Q: Which surface of the target does the binder cover?

A: The target is RusA from Planktothrix. The binder, a minibinder of 72 residues, lays its second and third helices across one target helix, the loop that follows it, and a neighbouring patch from further along the chain.

Q: The target sequence is MIEKLIFPLPPSLNKIIASARSNPYKSAADKKAWTEDCEAICWGKTQFHSKVWLEVYWYLKRQIDPADNLPATLKPILDGMVRAEIIVDDSMKIIQPPIVTWFKVHKGESYVKVLVSDAPIYLGEPIKLPSILALRD

The starting binder is GQEELQPEFLAIAQQGARELRAVQSKDELRAVMKKRRLAMQEMRRRGLDSAYVQRVVNEILAPLVHQQMANQ

Folding the sequences together gives this model.
Amino acid sequence: MIEKLIFPLPPSLNKIIASARSNPYKSAADKKAWTEDCEAICWGKTQFHSKVWLEVYWYLKRQIDPADNLPATLKPILDGMVRAEIIVDDSMKIIQPPIVTWFKVHKGESYVKVLVSDAPIYLGEPIKLPSILALRD
Amino acid sequence: GQEELQPEFLAIAQQGARELRAVQSKDELRAVMKKRRLAMQEMRRRGLDSAYVQRVVNEILAPLVHQQMANQ
Repeated sequence: MIEKLIFPLPPSLNKIIASARSNPYKSAADKKAWTEDCEAICWGKTQFHSKVWLEVYWYLKRQIDPADNLPATLKPILDGMVRAEIIVDDSMKIIQPPIVTWFKVHKGESYVKVLVSDAPIYLGEPIKLPSILALRD
Repeated sequence: GQEELQPEFLAIAQQGARELRAVQSKDELRAVMKKRRLAMQEMRRRGLDSAYVQRVVNEILAPLVHQQMANQ
């Protein structure tokens, strides 16, 4: 079972730091609003009660330093998914190591696509893992 | 038991739907959503079946939340 979620791009780490230095009260309010907006997107979507496999696709209008800026954009998304009960929590026990990638988009706004599955997936497709019963032998 | 909790939550959800139709800003939308999320958590703590809670959310609340997100 695979659910697809589309989010507007939350602020990058650099934007969070600059905002917090400029206006910390507005920065805190904006962080809360981002989490609540991500939660709203998740309402009524498929719930998963087990461990999950995530794939995260960033679609970026401008070049950004991905290693240290893009992971911060996931925080309000994951918090929103937990608040809407799409996933149990955002711990390592629940979220399996995700596959992440990014693309440049030439038109439209930047956004984030998240695929959530209760089985292993690769680039949006289910994959087969070795049977645990076969390993018992 | 479920006989008392189900109609109680349905009434809470129907009141939430009326509030959602009346929101005039994203801040109001977020406030209604928070109240409904807290109500869902309380009903589950009191033993209401989670599948019923999710069904009520999906049928009554989520469409209005999505509509108001687009409108605000």

What kind of evidence is there?

A: All the structures and outcomes here come from computational models of the complex, and none is measured.

Q: The first round changes the binder's arginine 37 to tryptophan. What happens?

A: The predicted effect is negative. Arg37 forms a salt bridge with the target's Glu39 and rests against its Arg83, despite their like charges. Tryptophan cannot supply that bridge, and the variant has no reliably modelled position on the target. Arginine stays.

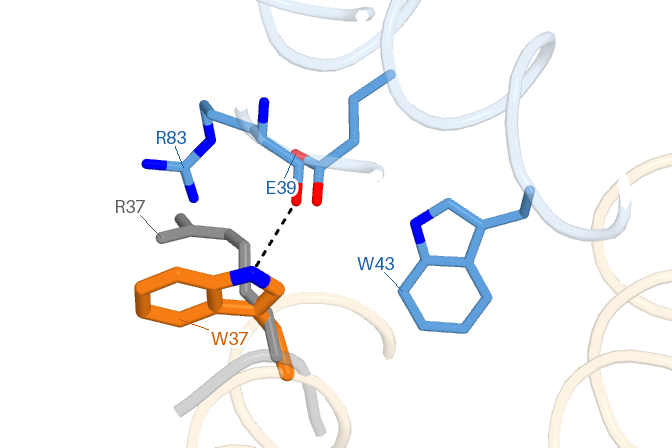
Arginine 37 to tryptophan near the target's Glu39, Trp43 and Arg83, with the old side chain gray, the new one orange and target residues blue. Here and below, any dashes link polar atoms that lie close in one sampled model; the description keeps to bonds found in a majority of the models.

Q: What about leucine 61 to serine with alanine 62 to phenylalanine?

A: This is expected to be a far weaker binder. Both original residues, on the third helix, sit against the target's Trp43, and the variant finds no dependable pose. Serine offers less hydrophobic surface and phenylalanine may crowd the ring, so either could be responsible. Neither is kept.

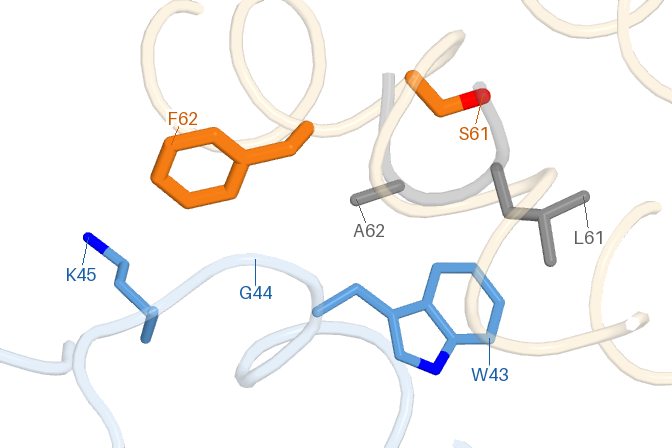
Leucine 61 to serine and alanine 62 to phenylalanine, with the target's Trp43, Gly44 and Lys45.

Q: And arginine 36 to glutamate?

A: That is predicted to be beneficial, and it becomes the best design so far. Old and new side chains alike only graze the target's Trp43, so the contacts do not explain the gain.

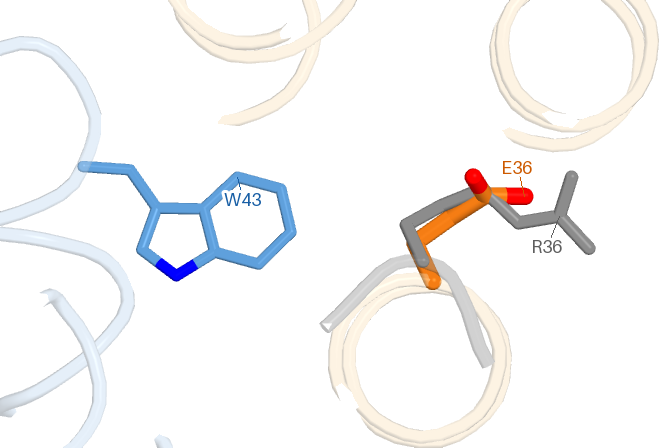
Arginine 36 to glutamate beside the target's Trp43.

Q: With that in place, how do methionine 33 to alanine and lysine 34 to leucine fare?

A: The pair is predicted to be strongly deleterious and is dropped. Met33 lies across the target's Glu39, Ala40 and Trp43, while Lys34 sits near the like charge of the target's Lys32. The variant has no trustworthy pose. Losing methionine's long, flexible nonpolar chain may outweigh any relief from repulsion, though the two changes cannot be separated.

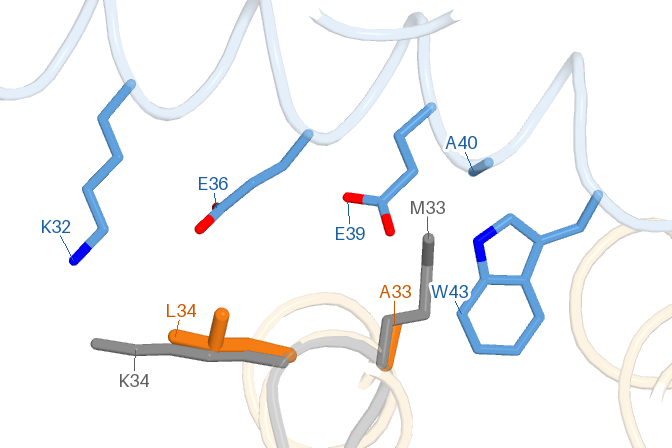
Methionine 33 to alanine and lysine 34 to leucine, overlaid on the earlier pose, with the target's Lys32, Glu36, Glu39, Ala40 and Trp43.

Q: What does glutamine 54 to lysine do?

A: It is predicted to be neutral. Gln54 touches the target's Gln47 and hydrogen bonds to it; lysine keeps the touch without the bond. Elsewhere, the binder's Met40 gains contact with the target's Trp43. The hydrogen bond seems dispensable, but with no net benefit glutamine remains.

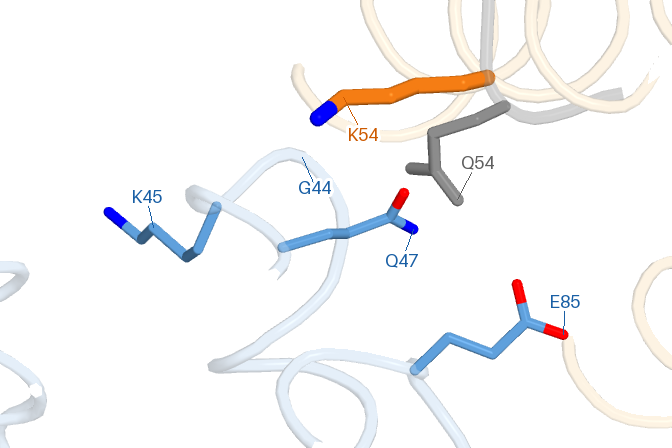
Glutamine 54 to lysine among the target's Gly44, Lys45, Gln47 and Glu85.

Q: Suppose arginine 37 goes to glutamate.

A: The predicted effect is strongly negative, so the change is discarded. No convincing complex emerges. Glutamate might suit the target's Arg83, but it would turn the salt bridge with the target's Glu39 into a repulsion, which probably matters more.

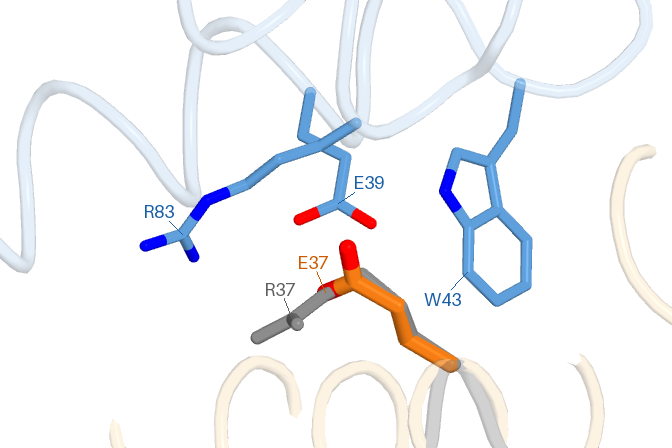
Arginine 37 to glutamate, overlaid on the earlier pose, near the target's Glu39, Trp43 and Arg83.

Q: How about arginine 30 to tyrosine plus methionine 33 to asparagine?

A: A weaker binder is expected, and both are set aside. Arg30 rests on the target's Ala33 and Glu36 and pairs with its Asp37. Tyrosine touches all three, with a hydrogen bond replacing the salt bridge, while the binder's Lys26 picks up a bridge to Asp37. The shorter Asn33 keeps the target's Trp43 but loses its Glu39 and Ala40. Either change could account for the decline.

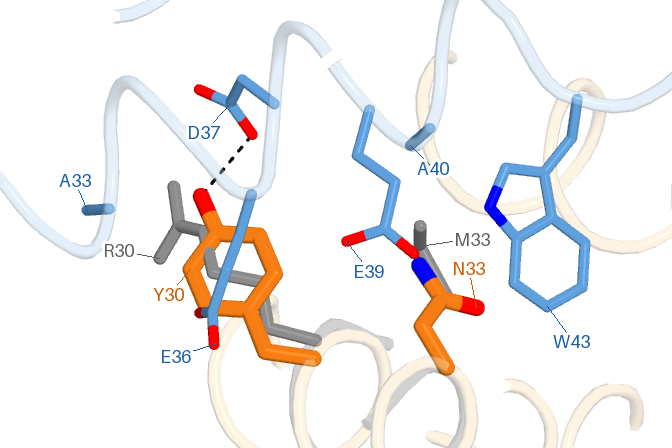
Arginine 30 to tyrosine and methionine 33 to asparagine, facing the target's Ala33, Glu36, Asp37, Glu39, Ala40 and Trp43.

Q: What comes of leucine 61 to alanine?

A: It is predicted to be highly deleterious. Leu61 presses against the target's Trp43, and with only a methyl group there the binder cannot be placed with confidence. This single change suggests that the ring needs a sizeable hydrophobic partner, so leucine stays.

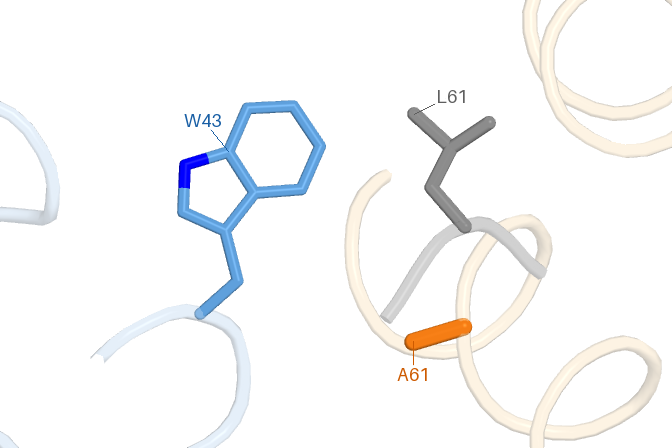
Leucine 61 to alanine, overlaid on the earlier pose, beside the target's Trp43.

Q: And arginine 44 to lysine together with glutamate 59 to lysine?

A: The predicted effect is positive, and both join Glu36 in the best design so far. Lys44 keeps the salt bridge that arginine makes with the target's Glu85, and position 59 has no lasting target contact in either form. Added positive charge might suit this acidic surface, but the contacts reveal neither a cause nor which change helps.

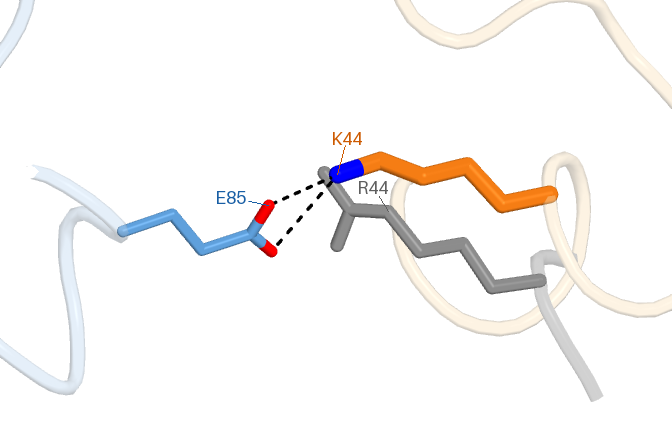
Arginine 44 to lysine beside the target's Glu85.

Q: This round pairs arginine 30 to glutamine with alanine 62 to histidine. What is the result?

A: Expect a much weaker binder; neither is carried forward. The model settles on no reliable arrangement. Glutamine lacks the charge for a salt bridge with the target's Asp37, and histidine may be too bulky where alanine meets the target's Trp43. Their shares of the loss are unknown.

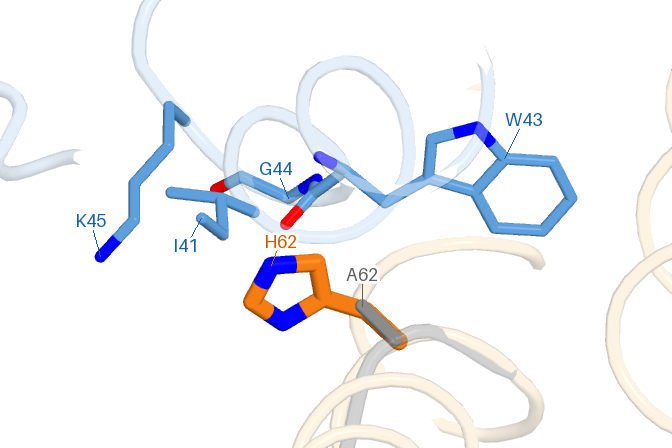
Alanine 62 to histidine, overlaid on the earlier pose, with the target's Ile41, Trp43, Gly44 and Lys45.

Q: What of arginine 30 to glutamate and methionine 69 to phenylalanine?

A: Together they are predicted to be severely deleterious and are rejected. The variant's placement is uncertain. Glutamate would face the target's acidic Glu36 and Asp37, and a rigid ring may fit poorly where Met69 lies on the target's Asp37, Ala40 and Ile41. This round cannot tell those explanations apart.

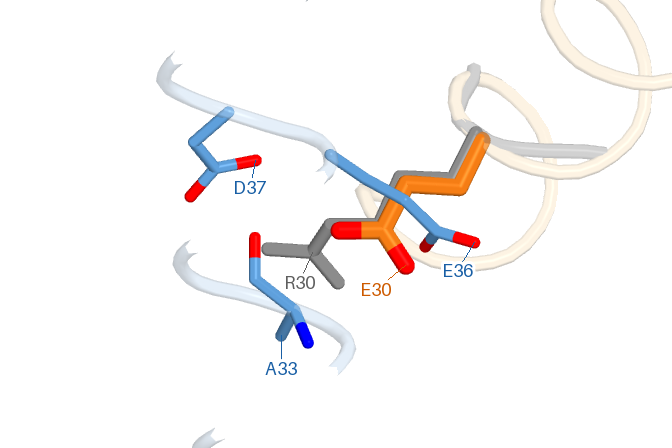
Arginine 30 to glutamate, overlaid on the earlier pose, near the target's Ala33, Glu36 and Asp37.

Q: How do arginine 37 to glutamine and glutamine 54 to asparagine work out?

A: Their predicted effect is heavily negative, so both are left behind. Gln37 hydrogen bonds to the target's Glu39 and the backbone of its Arg83, but the salt bridge is gone. Asn54 still hydrogen bonds to the target's Gln47, without the close packing. Either loss could matter, though needing a positive charge at 37 would fit the tryptophan and glutamate results too.

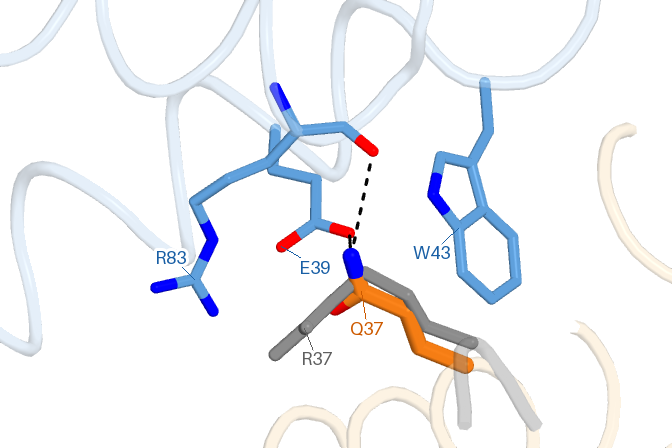
Arginine 37 to glutamine with the target's Glu39, Trp43 and Arg83.

Q: And arginine 55 to lysine?

A: No real change in binding is predicted. Neither side chain holds a contact with the target, and the charge is the same. Arginine is retained.

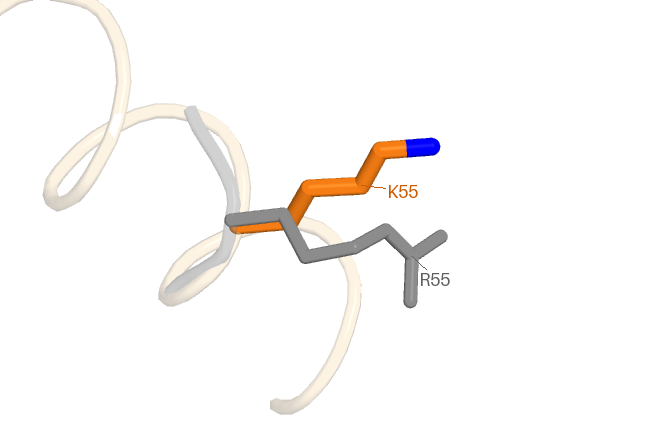
Arginine 55 to lysine, with no target residue near enough to draw.

Q: What about aspartate 49 to glutamate?

A: The predicted effect is negligible, and aspartate stays. This binder loop position makes no consistent target contact with either acid, so the extra length probably has nothing to act on.

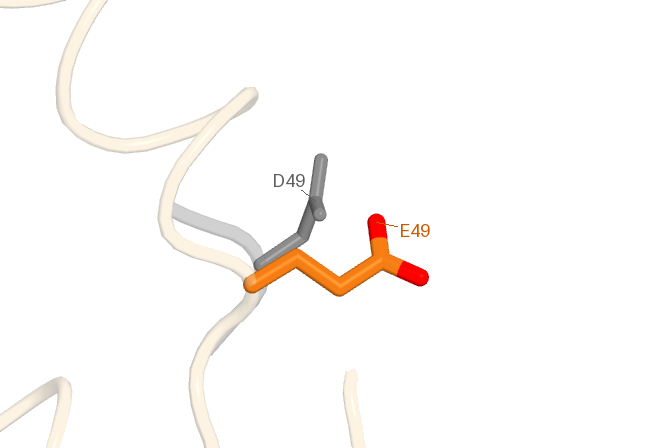
Aspartate 49 to glutamate, with no target residue close enough to show.

Q: Take lysine 26 to phenylalanine with methionine 33 to valine. What follows?

A: That variant is expected to be a much weaker binder and goes no further. It has no credible modelled pose. Lys26 only brushes the target's Asp37, whereas Met33 spans its Glu39, Ala40 and Trp43. Short, branched valine probably lacks that reach, as alanine and asparagine would, but each comes with a second change that could contribute.

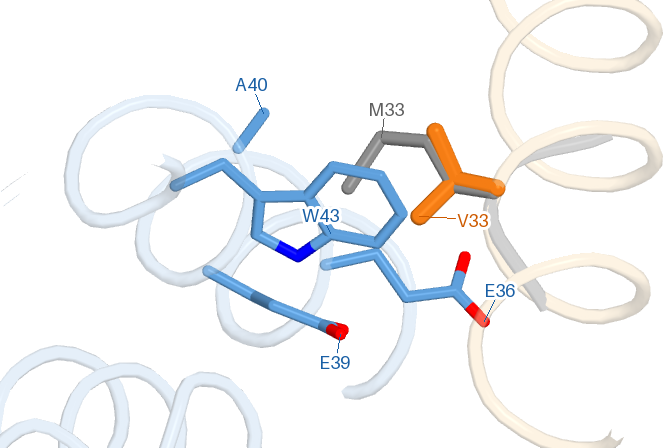
Methionine 33 to valine, overlaid on the earlier pose, with the target's Glu36, Glu39, Ala40 and Trp43.

Q: How about glutamine 24 to lysine and glutamine 54 to arginine?

A: A stronger binder is expected, and both enter the best design so far. Loop position 24 has no persistent target contact before or after. Arg54 still leans on the target's Gln47, but trades the hydrogen bond to it for bonds to the backbone of the target's Lys45 and Ala84. Arginine's branched tip can donate in several directions, which may explain why lysine there is only neutral. Still, a contribution from Lys24 cannot be excluded.

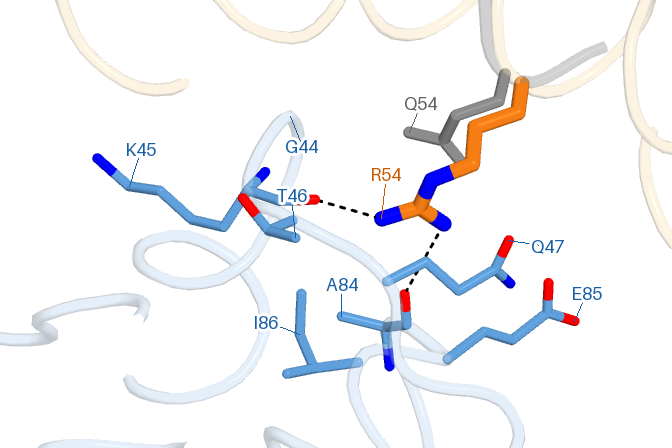
Glutamine 54 to arginine among the target's Lys45, Gln47, Ala84 and neighbouring residues.

Q: What does valine 57 to isoleucine bring?

A: It is predicted to be neutral. Both side chains lie against the target's Trp43, although with isoleucine the binder's Met40 loses its own contact with that ring. The extra carbon seems tolerated without helping, so valine remains.

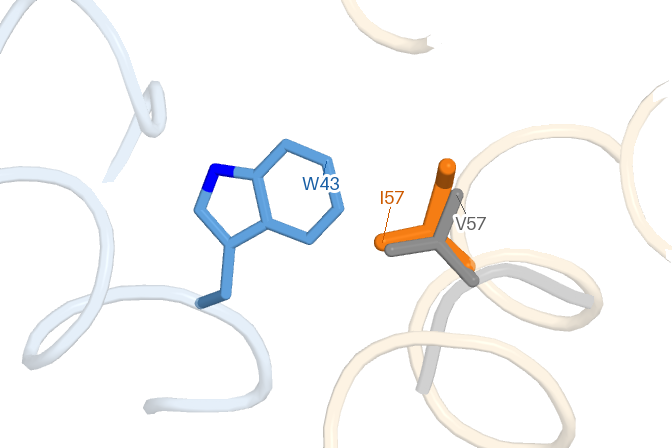
Valine 57 to isoleucine against the target's Trp43.

Q: And arginine 30 to glutamate by itself?

A: The predicted effect is sharply negative, and arginine is kept. Arg30's bridge to the target's Asp37 becomes impossible, and no well-defined pose is found. Repulsion from the target's Glu36 and Asp37 is the likely reason. This change could therefore explain the earlier loss even without Phe69.

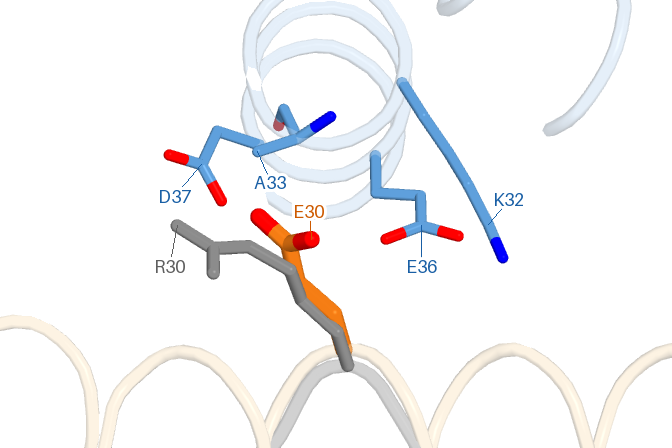
Arginine 30 to glutamate, overlaid on the earlier pose, with the target's Lys32, Ala33, Glu36 and Asp37.

Q: Which design is best overall?

A: The one carrying glutamine 24 to lysine, arginine 36 to glutamate, arginine 44 to lysine, glutamine 54 to arginine and glutamate 59 to lysine. It is expected to be a far stronger binder than the start, and its interface is modelled with confidence.

Its sequence is GQEELQPEFLAIAQQGARELRAVKSKDELRAVMKKERLAMQEMKRRGLDSAYVRRVVNKILAPLVHQQMANQ

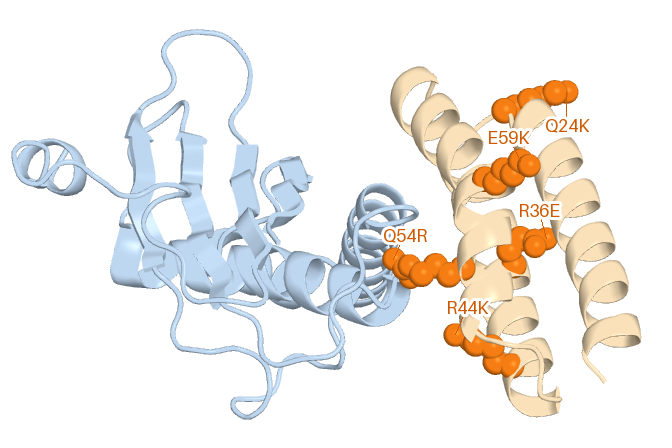
The whole final complex, with the target pale blue, the binder pale orange and side chains that differ from the start as orange spheres.

Q: What does this target want from a binder?

A: The predictions favor a hydrophobic cradle for the target's Trp43, formed by the binder's Met33, Met40, Val57, Leu61, Ala62 and Val65. Leucine's bulk at 61 has the clearest support. Paired changes hint that 33 should stay long and nonpolar and 62 small, while 57 accepts valine or isoleucine. Nearby, the binder's Met69 covers the target's Ala40, and its His66 hydrogen bonds to the backbone of the target's Ala40 and Trp43.

Around that core, the predictions favor positive side chains facing the target's acids: Arg30 for Asp37, Arg37 for Glu39, and lysine or arginine at 44 for Glu85. Arginine at 54 reaches the target's backbone and may add to the predicted affinity, and glutamate is preferred to arginine at 36 for reasons the contacts leave open. They argue against acids at binder positions 30 and 37, giving up the charge at 37, and shrinking the hydrophobic side chains around the target's Trp43.